User: The target is (3R)-hydroxymyristoyl-[ACP] dehydratase from Flavobacteriaceae.

Target sequence: MILHNFYRITQKSVTAQQRTTEIEINKDHEIYNGHFPGRPVTPGVVLMQLFKEEVERHFQKQLQLVRAENVKFMAVCNPSEDAKVILESEIEETGEFIKLKGLAKNGKGNVLKISSLYRILS

Starting minibinder: FNWKDVKIFVDEKKGLVYIKVNDTRYITSIEELKSMTYEERGEKMKKKSDNPEVPALFYVLGDVFGLN

Backbone model:
């Protein structure tokens, strides 16, 4: 898995419908060698994967992405400038589906907003 | 900075994945994705797009779709 050793969780706050997780990104992760030399930029789609992992941890289940919509990349996330990212997840389970509204933030403000739909695999 | 309008739709019955990045559409299959390494996905798409999010999406595509 390419995102192995990408981040660690430093704090979290969890309710039935909401999850707030603070992570620290590994600024030396190999993904930054090609994106971009001398100026690391976290790919926006990597943040999408982090939200999928948040939902999987929330339910302790494997999920399949069905749809991602309203994906808004609002700012560059450079872990050499600020390695801490806050992932805010609003989570709603409906039958076999899980809806996510996610907001990623760092010290400079909002980084990404997303709406996605997952199907439970087990 | 507004470098994306990304939509993803998975047709699980056909095993197809529809991806739209801004005005460009891509279609791939779950079987095709399983046959590629992470590096192969990313490198293939660098030749097809100047948008850096496109290679990055395909680079991590297995993790995004729960493959592997």
């Amino acid at each position: 898995m390419i995102l192995h050793n990408f981040y660690r969780i430093t704090q979290k706050s969890v309710t039935a419908q909401q999850r707030t997780t603070e992570i620290e990104i590994n600024k030396d992760h190999e993904i930054y060698n090609g994106h971009f030399p001398g100026r690391p930029v976290t790919p926006g789609v990597v943040l999408m994967q982090l939200f999928k992992e948040e939902v999987e941890r929330h339910f302790q289940k494997q999920l399949q992405l069905v749809r991602a919509e309203n994906v808004k990349f609002m700012a560059v996330c450079n872990p050499s400038e600020d390695a801490k990212v806050i992932l805010e997840s609003e989570i709603e389970e409906t039958g076999e589906f899980i809806k996510l509204k996610g907001l990623a933030k760092n010290g400079k403000g909002n980084v990404l907003k997303i709406s996605s739909l997952y199907r439970i695999l087990s | 900075f507004n470098w994306k309008d990304v939509k993803i739709f998975v047709d699980e019955k056909k095993g197809l994945v529809y991806i739209k990045v801004n005005d460009t559409r891509y279609i791939t299959s779950i079987e095709e994705l399983k046959s590629m390494t992470y590096e192969e996905r990313g490198e293939k798409m660098k030749k097809k797009s100047d948008n850096p999010e496109v290679p990055a999406l395909f680079y991590v595509l297995g993790d995004v779709f729960g493959l592997n």

Every structure and binding effect here is a model's prediction, presumably a sensible guess but never a measurement.

What happens on swapping binder lysine 7 to phenylalanine, in the first strand?

Model: The starting binder has no reliable placement on the target, so Lys7 has no assignable contacts. Predicted binding is essentially unchanged. The placement stays uncertain, and the start remains the incumbent, the design each variant builds on.

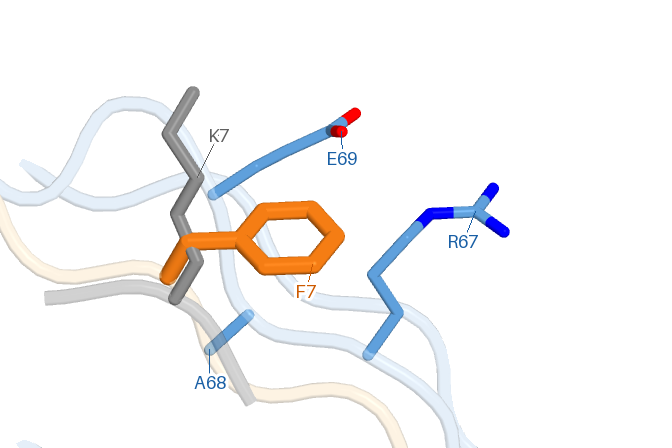
Lysine 7 to phenylalanine near target Arg67, Ala68 and Glu69, with the old side chain gray, the new orange and target residues blue. Dashes in these pictures mark polar contacts in a single prediction; only those that persist from model to model count as bonds in the text.

User: What about glutamate 53 to glycine with tyrosine 59 to glutamine?

Model: Both sit in the binder's third helix, with unknown partners. This variant is predicted to bind worse. No dependable contacts explain why, though glycine may destabilize the helix.

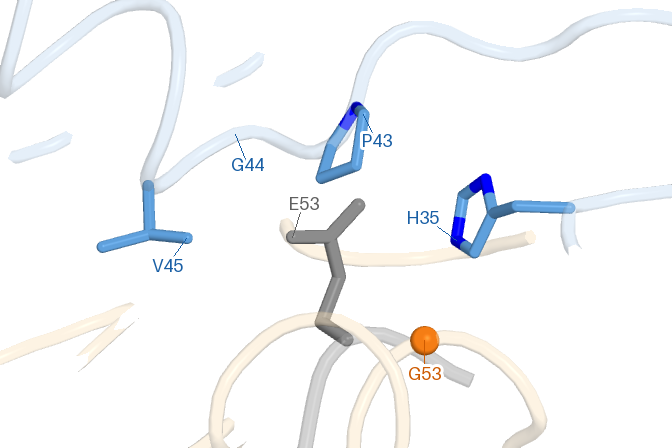
Glutamate 53 to glycine near target His35, Pro43, Gly44 and Val45.

User: And phenylalanine 9 to tyrosine with tyrosine 38 to phenylalanine?

Model: These lie in the binder's first strand and second helix, again without clear partners. The pair is predicted to be tolerated. Adding one hydroxyl and removing another leaves the docking unresolved, and the incumbent stays.

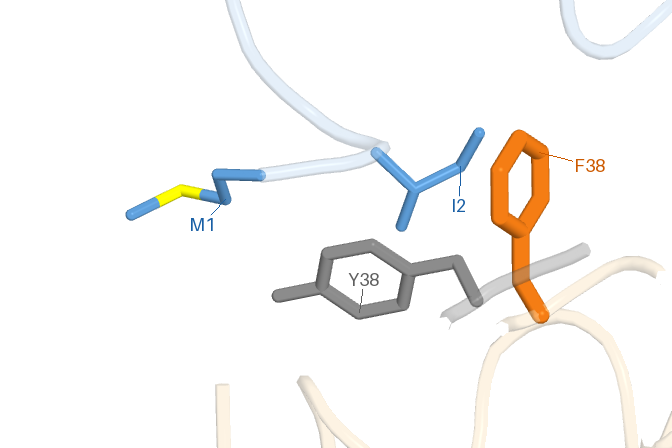
Tyrosine 38 to phenylalanine beside target Met1 and Ile2.

User: What does valine 60 to phenylalanine do?

Model: Val60, in the binder's third helix, has no defined contacts. Predicted binding is greatly improved, making this the incumbent. The binder now docks clearly, with Phe60 against target Ile2, Leu3, Ile31, Pro43, Val45 and Val46. The ring probably fills a hydrophobic pocket that valine is too short to occupy.

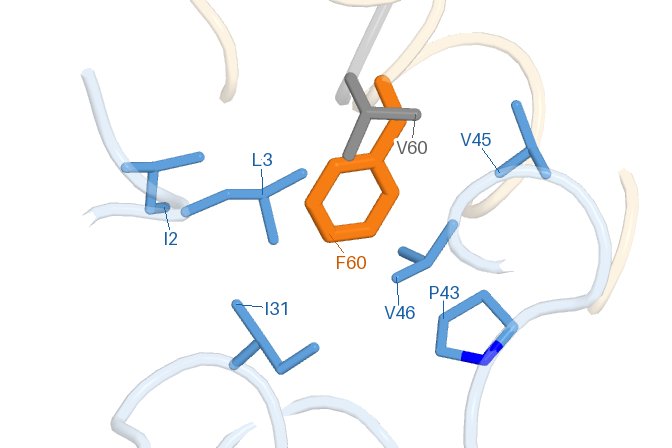
Valine 60 to phenylalanine among target Ile2, Leu3, Ile31, Pro43, Val45 and Val46.

User: How about valine 64 to isoleucine with phenylalanine 65 to asparagine?

Model: Both third-helix residues touch target Leu65, and the Val64 backbone hydrogen-bonds to target Gln49 and Lys52. The calculation strongly disfavors this variant. It no longer docks reliably, perhaps because polar asparagine removes hydrophobic packing, though either swap could be responsible.

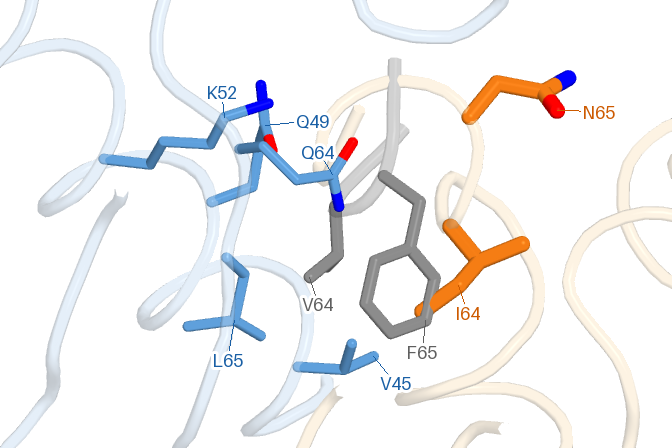
Valine 64 to isoleucine and phenylalanine 65 to asparagine, overlaid on the earlier pose near target Gln49, Lys52 and Leu65.

User: And lysine 4 to tryptophan with alanine 56 to phenylalanine?

Model: Lys4, in the binder's first strand, pairs backbones with target Phe73, while third-helix Ala56 touches target His35. Predicted binding is reduced. Trp4 adds packing against Phe73 and Phe56 also reaches target Gly34 and Pro43, but binder Val64 loses target Lys52 and Leu65. The added bulk may shift the helix.

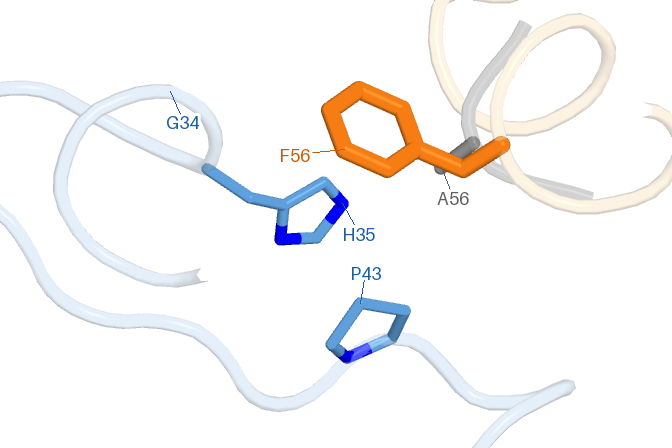
Alanine 56 to phenylalanine beside target Gly34, His35 and Pro43.

User: What of tyrosine 38 to arginine with alanine 56 to tyrosine?

Model: Tyr38 rests against target Ile2, and Ala56 against target His35. This is a poorer predicted binder. Tyr56 adds target Pro43 and a hydrogen bond to the target's Gly34 backbone, but Arg38 only grazes Ile2, and binder Val64 loses its bond to target Lys52. Those losses may outweigh the gains.

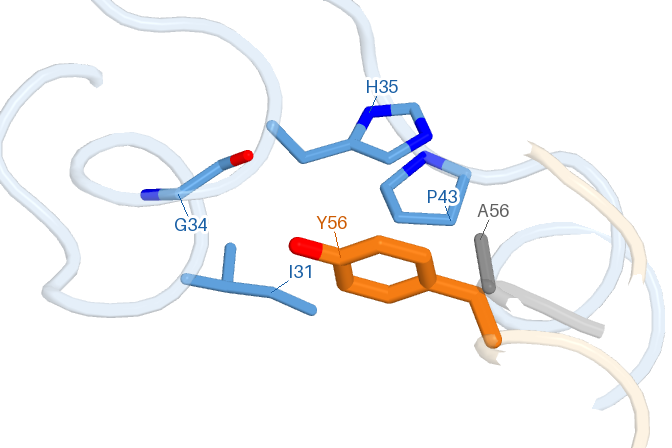
Alanine 56 to tyrosine near target Ile31, Gly34, His35 and Pro43.

User: How does tryptophan 3 to glutamine fare with valine 6 to arginine?

Model: Binder loop residue Trp3 touches target Gly44 and Phe73. First-strand Val6 pairs backbones with target Val71 and contacts both it and Phe73. Predicted binding is sharply reduced. The docking becomes uncertain, plausibly because polar and charged side chains suit this hydrophobic patch poorly.

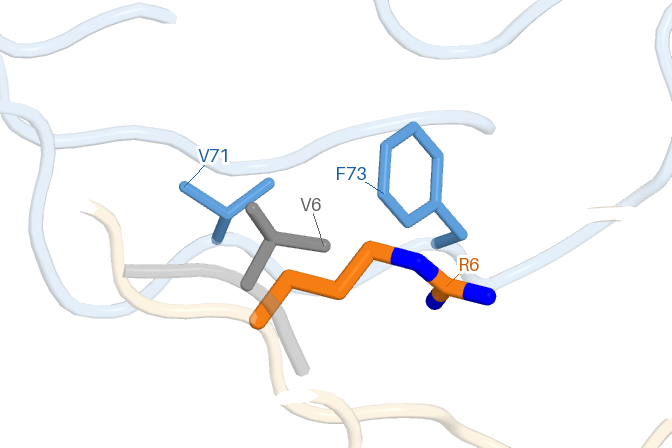
Valine 6 to arginine beside target Val71 and Phe73.

User: And phenylalanine 60 to tyrosine with valine 64 to leucine?

Model: Phe60 occupies the hydrophobic pocket, while Val64 meets target Gln49, Lys52 and Leu65. Predicted binding is about unchanged, so the incumbent stays. Leu64 lies against target Val45, Met48, Gln49 and Leu65 and bonds to the Leu65 backbone, whereas Tyr60 loses target Ile2 and Pro43. A gain and a loss may cancel.

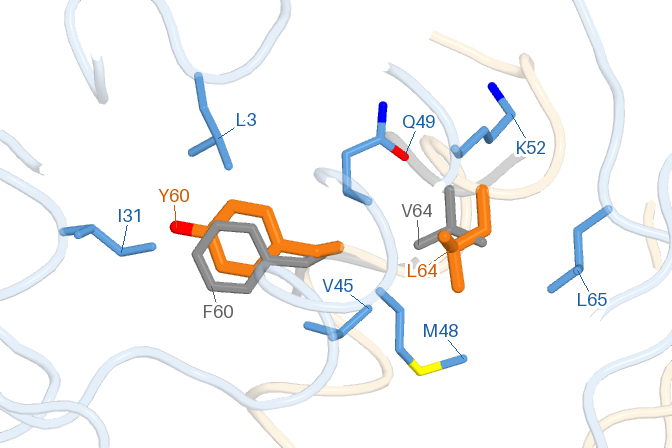
Phenylalanine 60 to tyrosine and valine 64 to leucine near target Leu3, Ile31, Val45, Met48 and Leu65.

User: What about phenylalanine 60 to tryptophan alone?

Model: Phe60 reaches target Ile2, Leu3, Ile31, Pro43, Val45 and Val46. The swap is predicted to be damaging. Trp60 keeps only Val45 of these, instead meeting target Met48 and Leu65 and hydrogen-bonding to Gln49. The larger ring apparently does not fit the pocket.

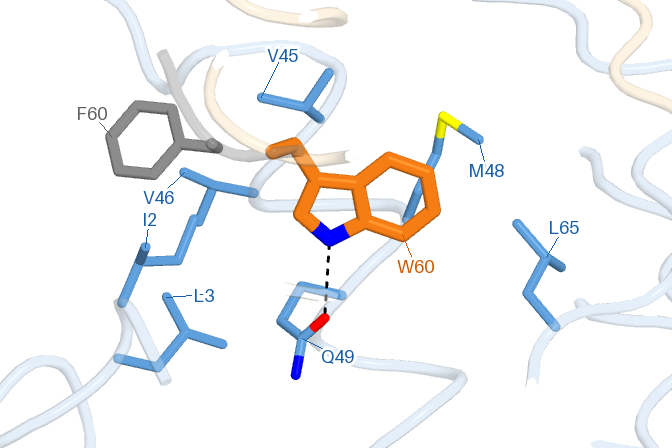
Phenylalanine 60 to tryptophan among target Ile2, Leu3, Val45, Met48, Gln49 and Leu65.

User: And phenylalanine 60 to isoleucine with aspartate 63 to threonine?

Model: Phe60 fills the pocket, and Asp63, a helical turn along, touches target Gln49. This variant is predicted to bind far worse. It has no trustworthy placement. Isoleucine, like the original valine, may lack the ring's reach, although the threonine could contribute.

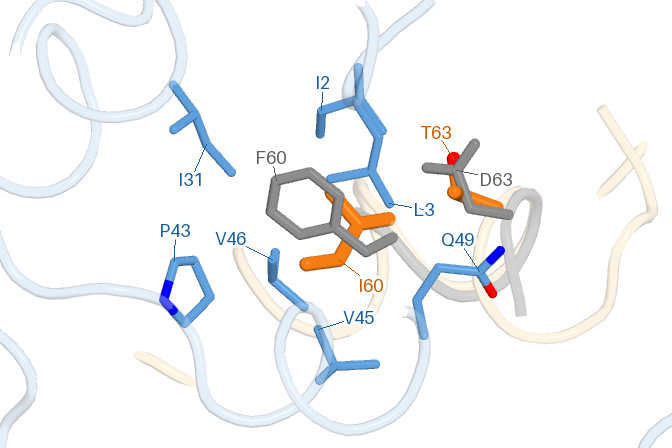
Phenylalanine 60 to isoleucine and aspartate 63 to threonine near target Leu3, Ile31, Val45 and Gln49.

User: What does tryptophan 3 to glutamate do?

Model: Trp3 lies against target Gly44 and Phe73. The calculation disfavors the swap. Glu3 touches target Met74 instead, and binder Glu53 gains a bond to the Gly44 backbone while binder Val64 loses its bond to target Lys52. A charged side chain may suit these largely nonpolar neighbors less well.

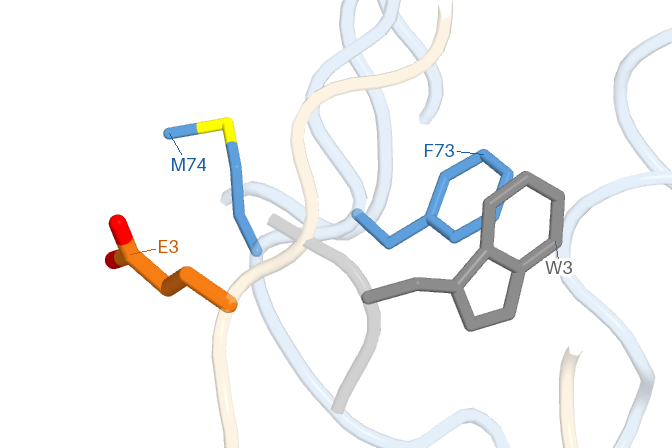
Tryptophan 3 to glutamate near target Phe73 and Met74, with the old binder overlaid on the new pose.

User: How about valine 6 to leucine with isoleucine 8 to glutamine?

Model: These strand residues pair backbones with target Val71 and Ala68 respectively. Val6 also touches target Phe73, and Ile8 target Leu65. The result is a much poorer predicted binder. Its docking is unresolved, suggesting that strand pairing needs well-fitting nonpolar side chains, though neither swap is isolated.

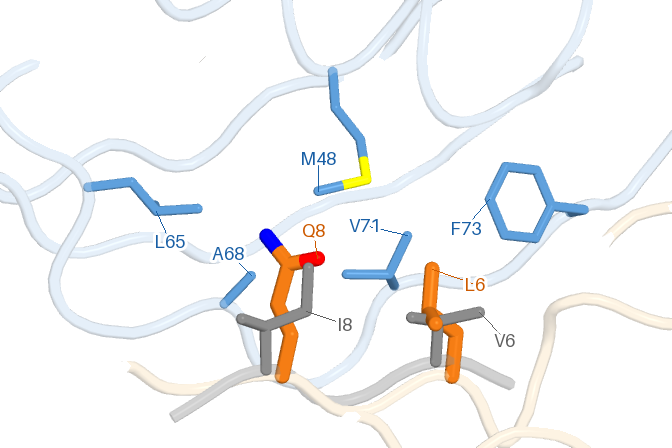
Valine 6 to leucine and isoleucine 8 to glutamine, overlaid on the earlier pose near target Leu65, Ala68, Val71 and Phe73.

User: And lysine 4 to isoleucine with valine 64 to leucine?

Model: Lys4 meets target Phe73 only through the backbone, while Val64 touches target Leu65 and bonds to Gln49 and Lys52. This variant is predicted to bind far better and becomes the incumbent. Ile4 keeps the pairing and adds packing against Phe73. Leu64 again nestles among target Val45, Met48, Gln49 and Leu65, with a backbone bond to Leu65. Both plausibly bury more hydrophobic surface, so neither gets sole credit.

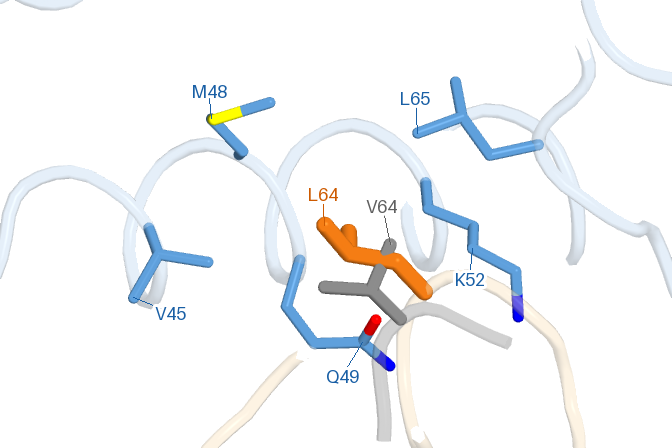
Valine 64 to leucine among target Val45, Met48, Gln49, Lys52 and Leu65.

User: What of leucine 57 to phenylalanine with phenylalanine 60 to asparagine?

Model: Third-helix Leu57 touches target Val45, beside the pocket holding Phe60. Predicted binding is greatly reduced. Phe57 adds target Gly44 and Met48, but Asn60 retains only Val45. Extra packing nearby probably cannot compensate for an emptied pocket.

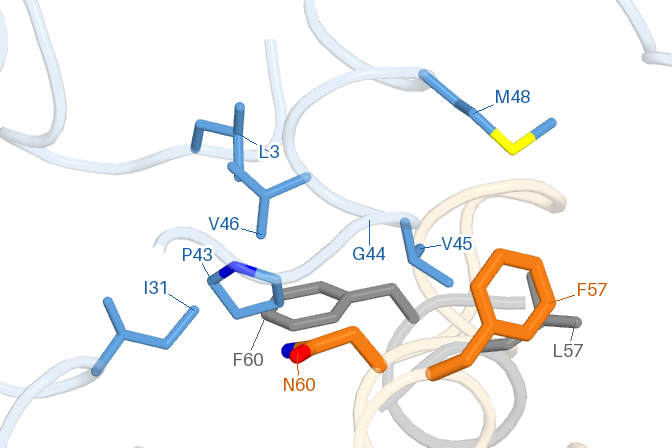
Leucine 57 to phenylalanine and phenylalanine 60 to asparagine near target Leu3, Gly44, Val45 and Met48.

User: What about alanine 56 to tyrosine by itself?

Model: Ala56 now touches target Pro43. The swap is predicted to be very damaging. Tyr56 adds target Ile31 and His35, but binder Asp63 loses target Gln49 and binder Leu64 loses target Val45. As in both earlier variants with a ring here, contacts farther along the helix suffer, suggesting that bulk levers it out of position.

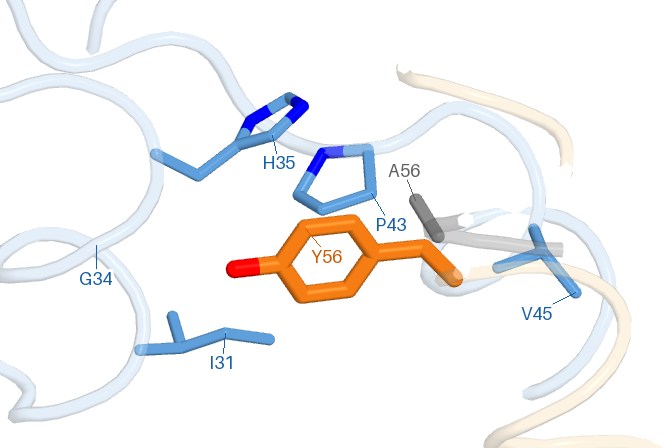
Alanine 56 to tyrosine beside target Ile31, His35, Pro43 and Val45.

User: And isoleucine 4 to tyrosine with leucine 64 to methionine?

Model: Ile4 pairs with target Phe73, and Leu64 contacts target Val45, Met48, Gln49 and Leu65. The variant is strongly disfavored by the calculation. Tyr4 preserves its position's contacts, but Met64 loses Gln49 and Leu65, including the backbone bond. Leucine's branched shape may fit better, though tyrosine could share the blame.

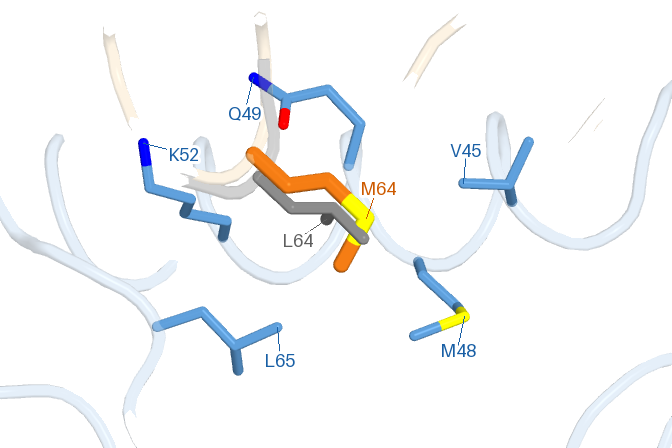
Leucine 64 to methionine among target Val45, Met48, Gln49, Lys52 and Leu65.

User: How does tryptophan 3 to proline fare with phenylalanine 65 to leucine?

Model: Trp3 now touches target Lys72 and Met74. Phe65 contacts target Leu65, and its backbone bonds to target Gln64. Predicted binding is improved, giving a new incumbent. Pro3 keeps Lys72, the new leucine keeps target Leu65, and binder Glu12 gains a hydrogen bond to Gln64. The contacts do not clearly explain the gain, although proline may stiffen the loop.

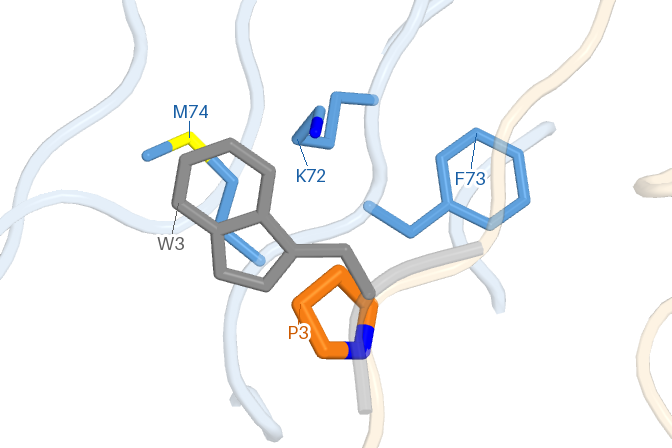
Tryptophan 3 to proline beside target Lys72, Phe73 and Met74.

User: What about glutamate 12 to aspartate with tyrosine 59 to serine?

Model: Binder loop residue Glu12 bonds to target Gln64 and forms a salt bridge with target Arg119, while Tyr59 touches target Ile2. Predicted binding is roughly unchanged, and the incumbent stays. Asp12 keeps only the salt bridge and Ser59 has no consistent partner, so the lost contacts appear secondary.

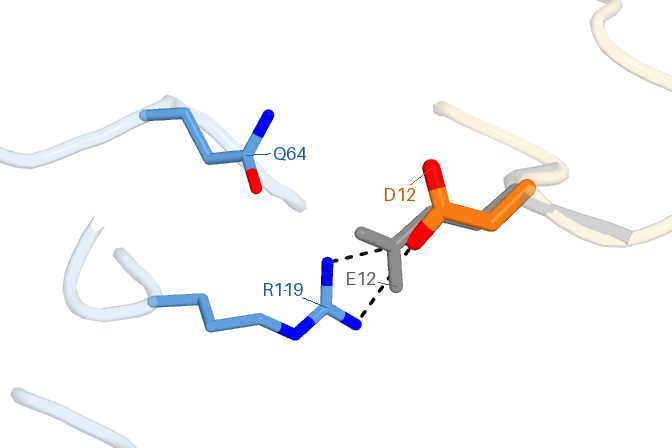
Glutamate 12 to aspartate near target Gln64 and Arg119.

User: Which design is best overall?

Model: The incumbent, a far better predicted binder than the start. It carries tryptophan 3 to proline, lysine 4 to isoleucine, valine 60 to phenylalanine, valine 64 to leucine and phenylalanine 65 to leucine.

Its sequence: FNPIDVKIFVDEKKGLVYIKVNDTRYITSIEELKSMTYEERGEKMKKKSDNPEVPALFYFLGDLLGLN

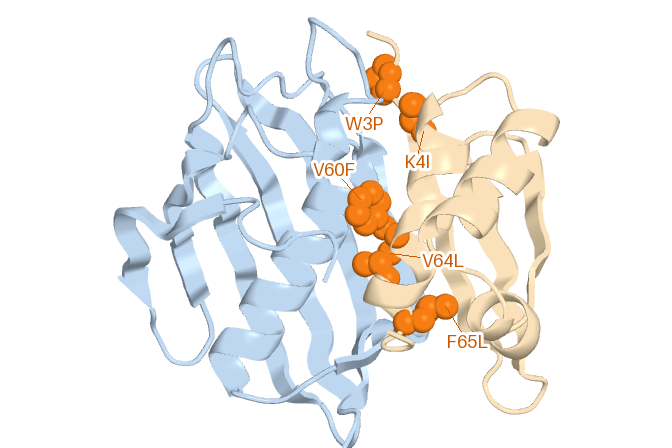
The whole complex, with the target pale blue, the binder pale orange and side chains differing from the start as orange spheres.

User: What does this target want from a binder?

Model: The predictions favor a closely fitted hydrophobic helix beside a paired strand. On the helix, they prefer phenylalanine at 60, against target Ile2, Leu3, Val45 and Val46, with leucine at 64, a nonpolar residue at 65 and small alanine at 56. On the strand, nonpolar Ile4, Val6, Ile8 and Val10 pair with target Phe73, Val71, Ala68 and Val66. Proline fits at 3, and binder Asp5 and Glu12 add salt bridges to target Lys72 and Arg119.

The predictions disfavor rings at binder position 56, tryptophan at 60 and glutamate at 3. Paired swaps also argue, less directly, against smaller residues at 60 and polar ones at 6, 8 or 65. Extra local contacts seem to be a poor trade when they unseat the helix.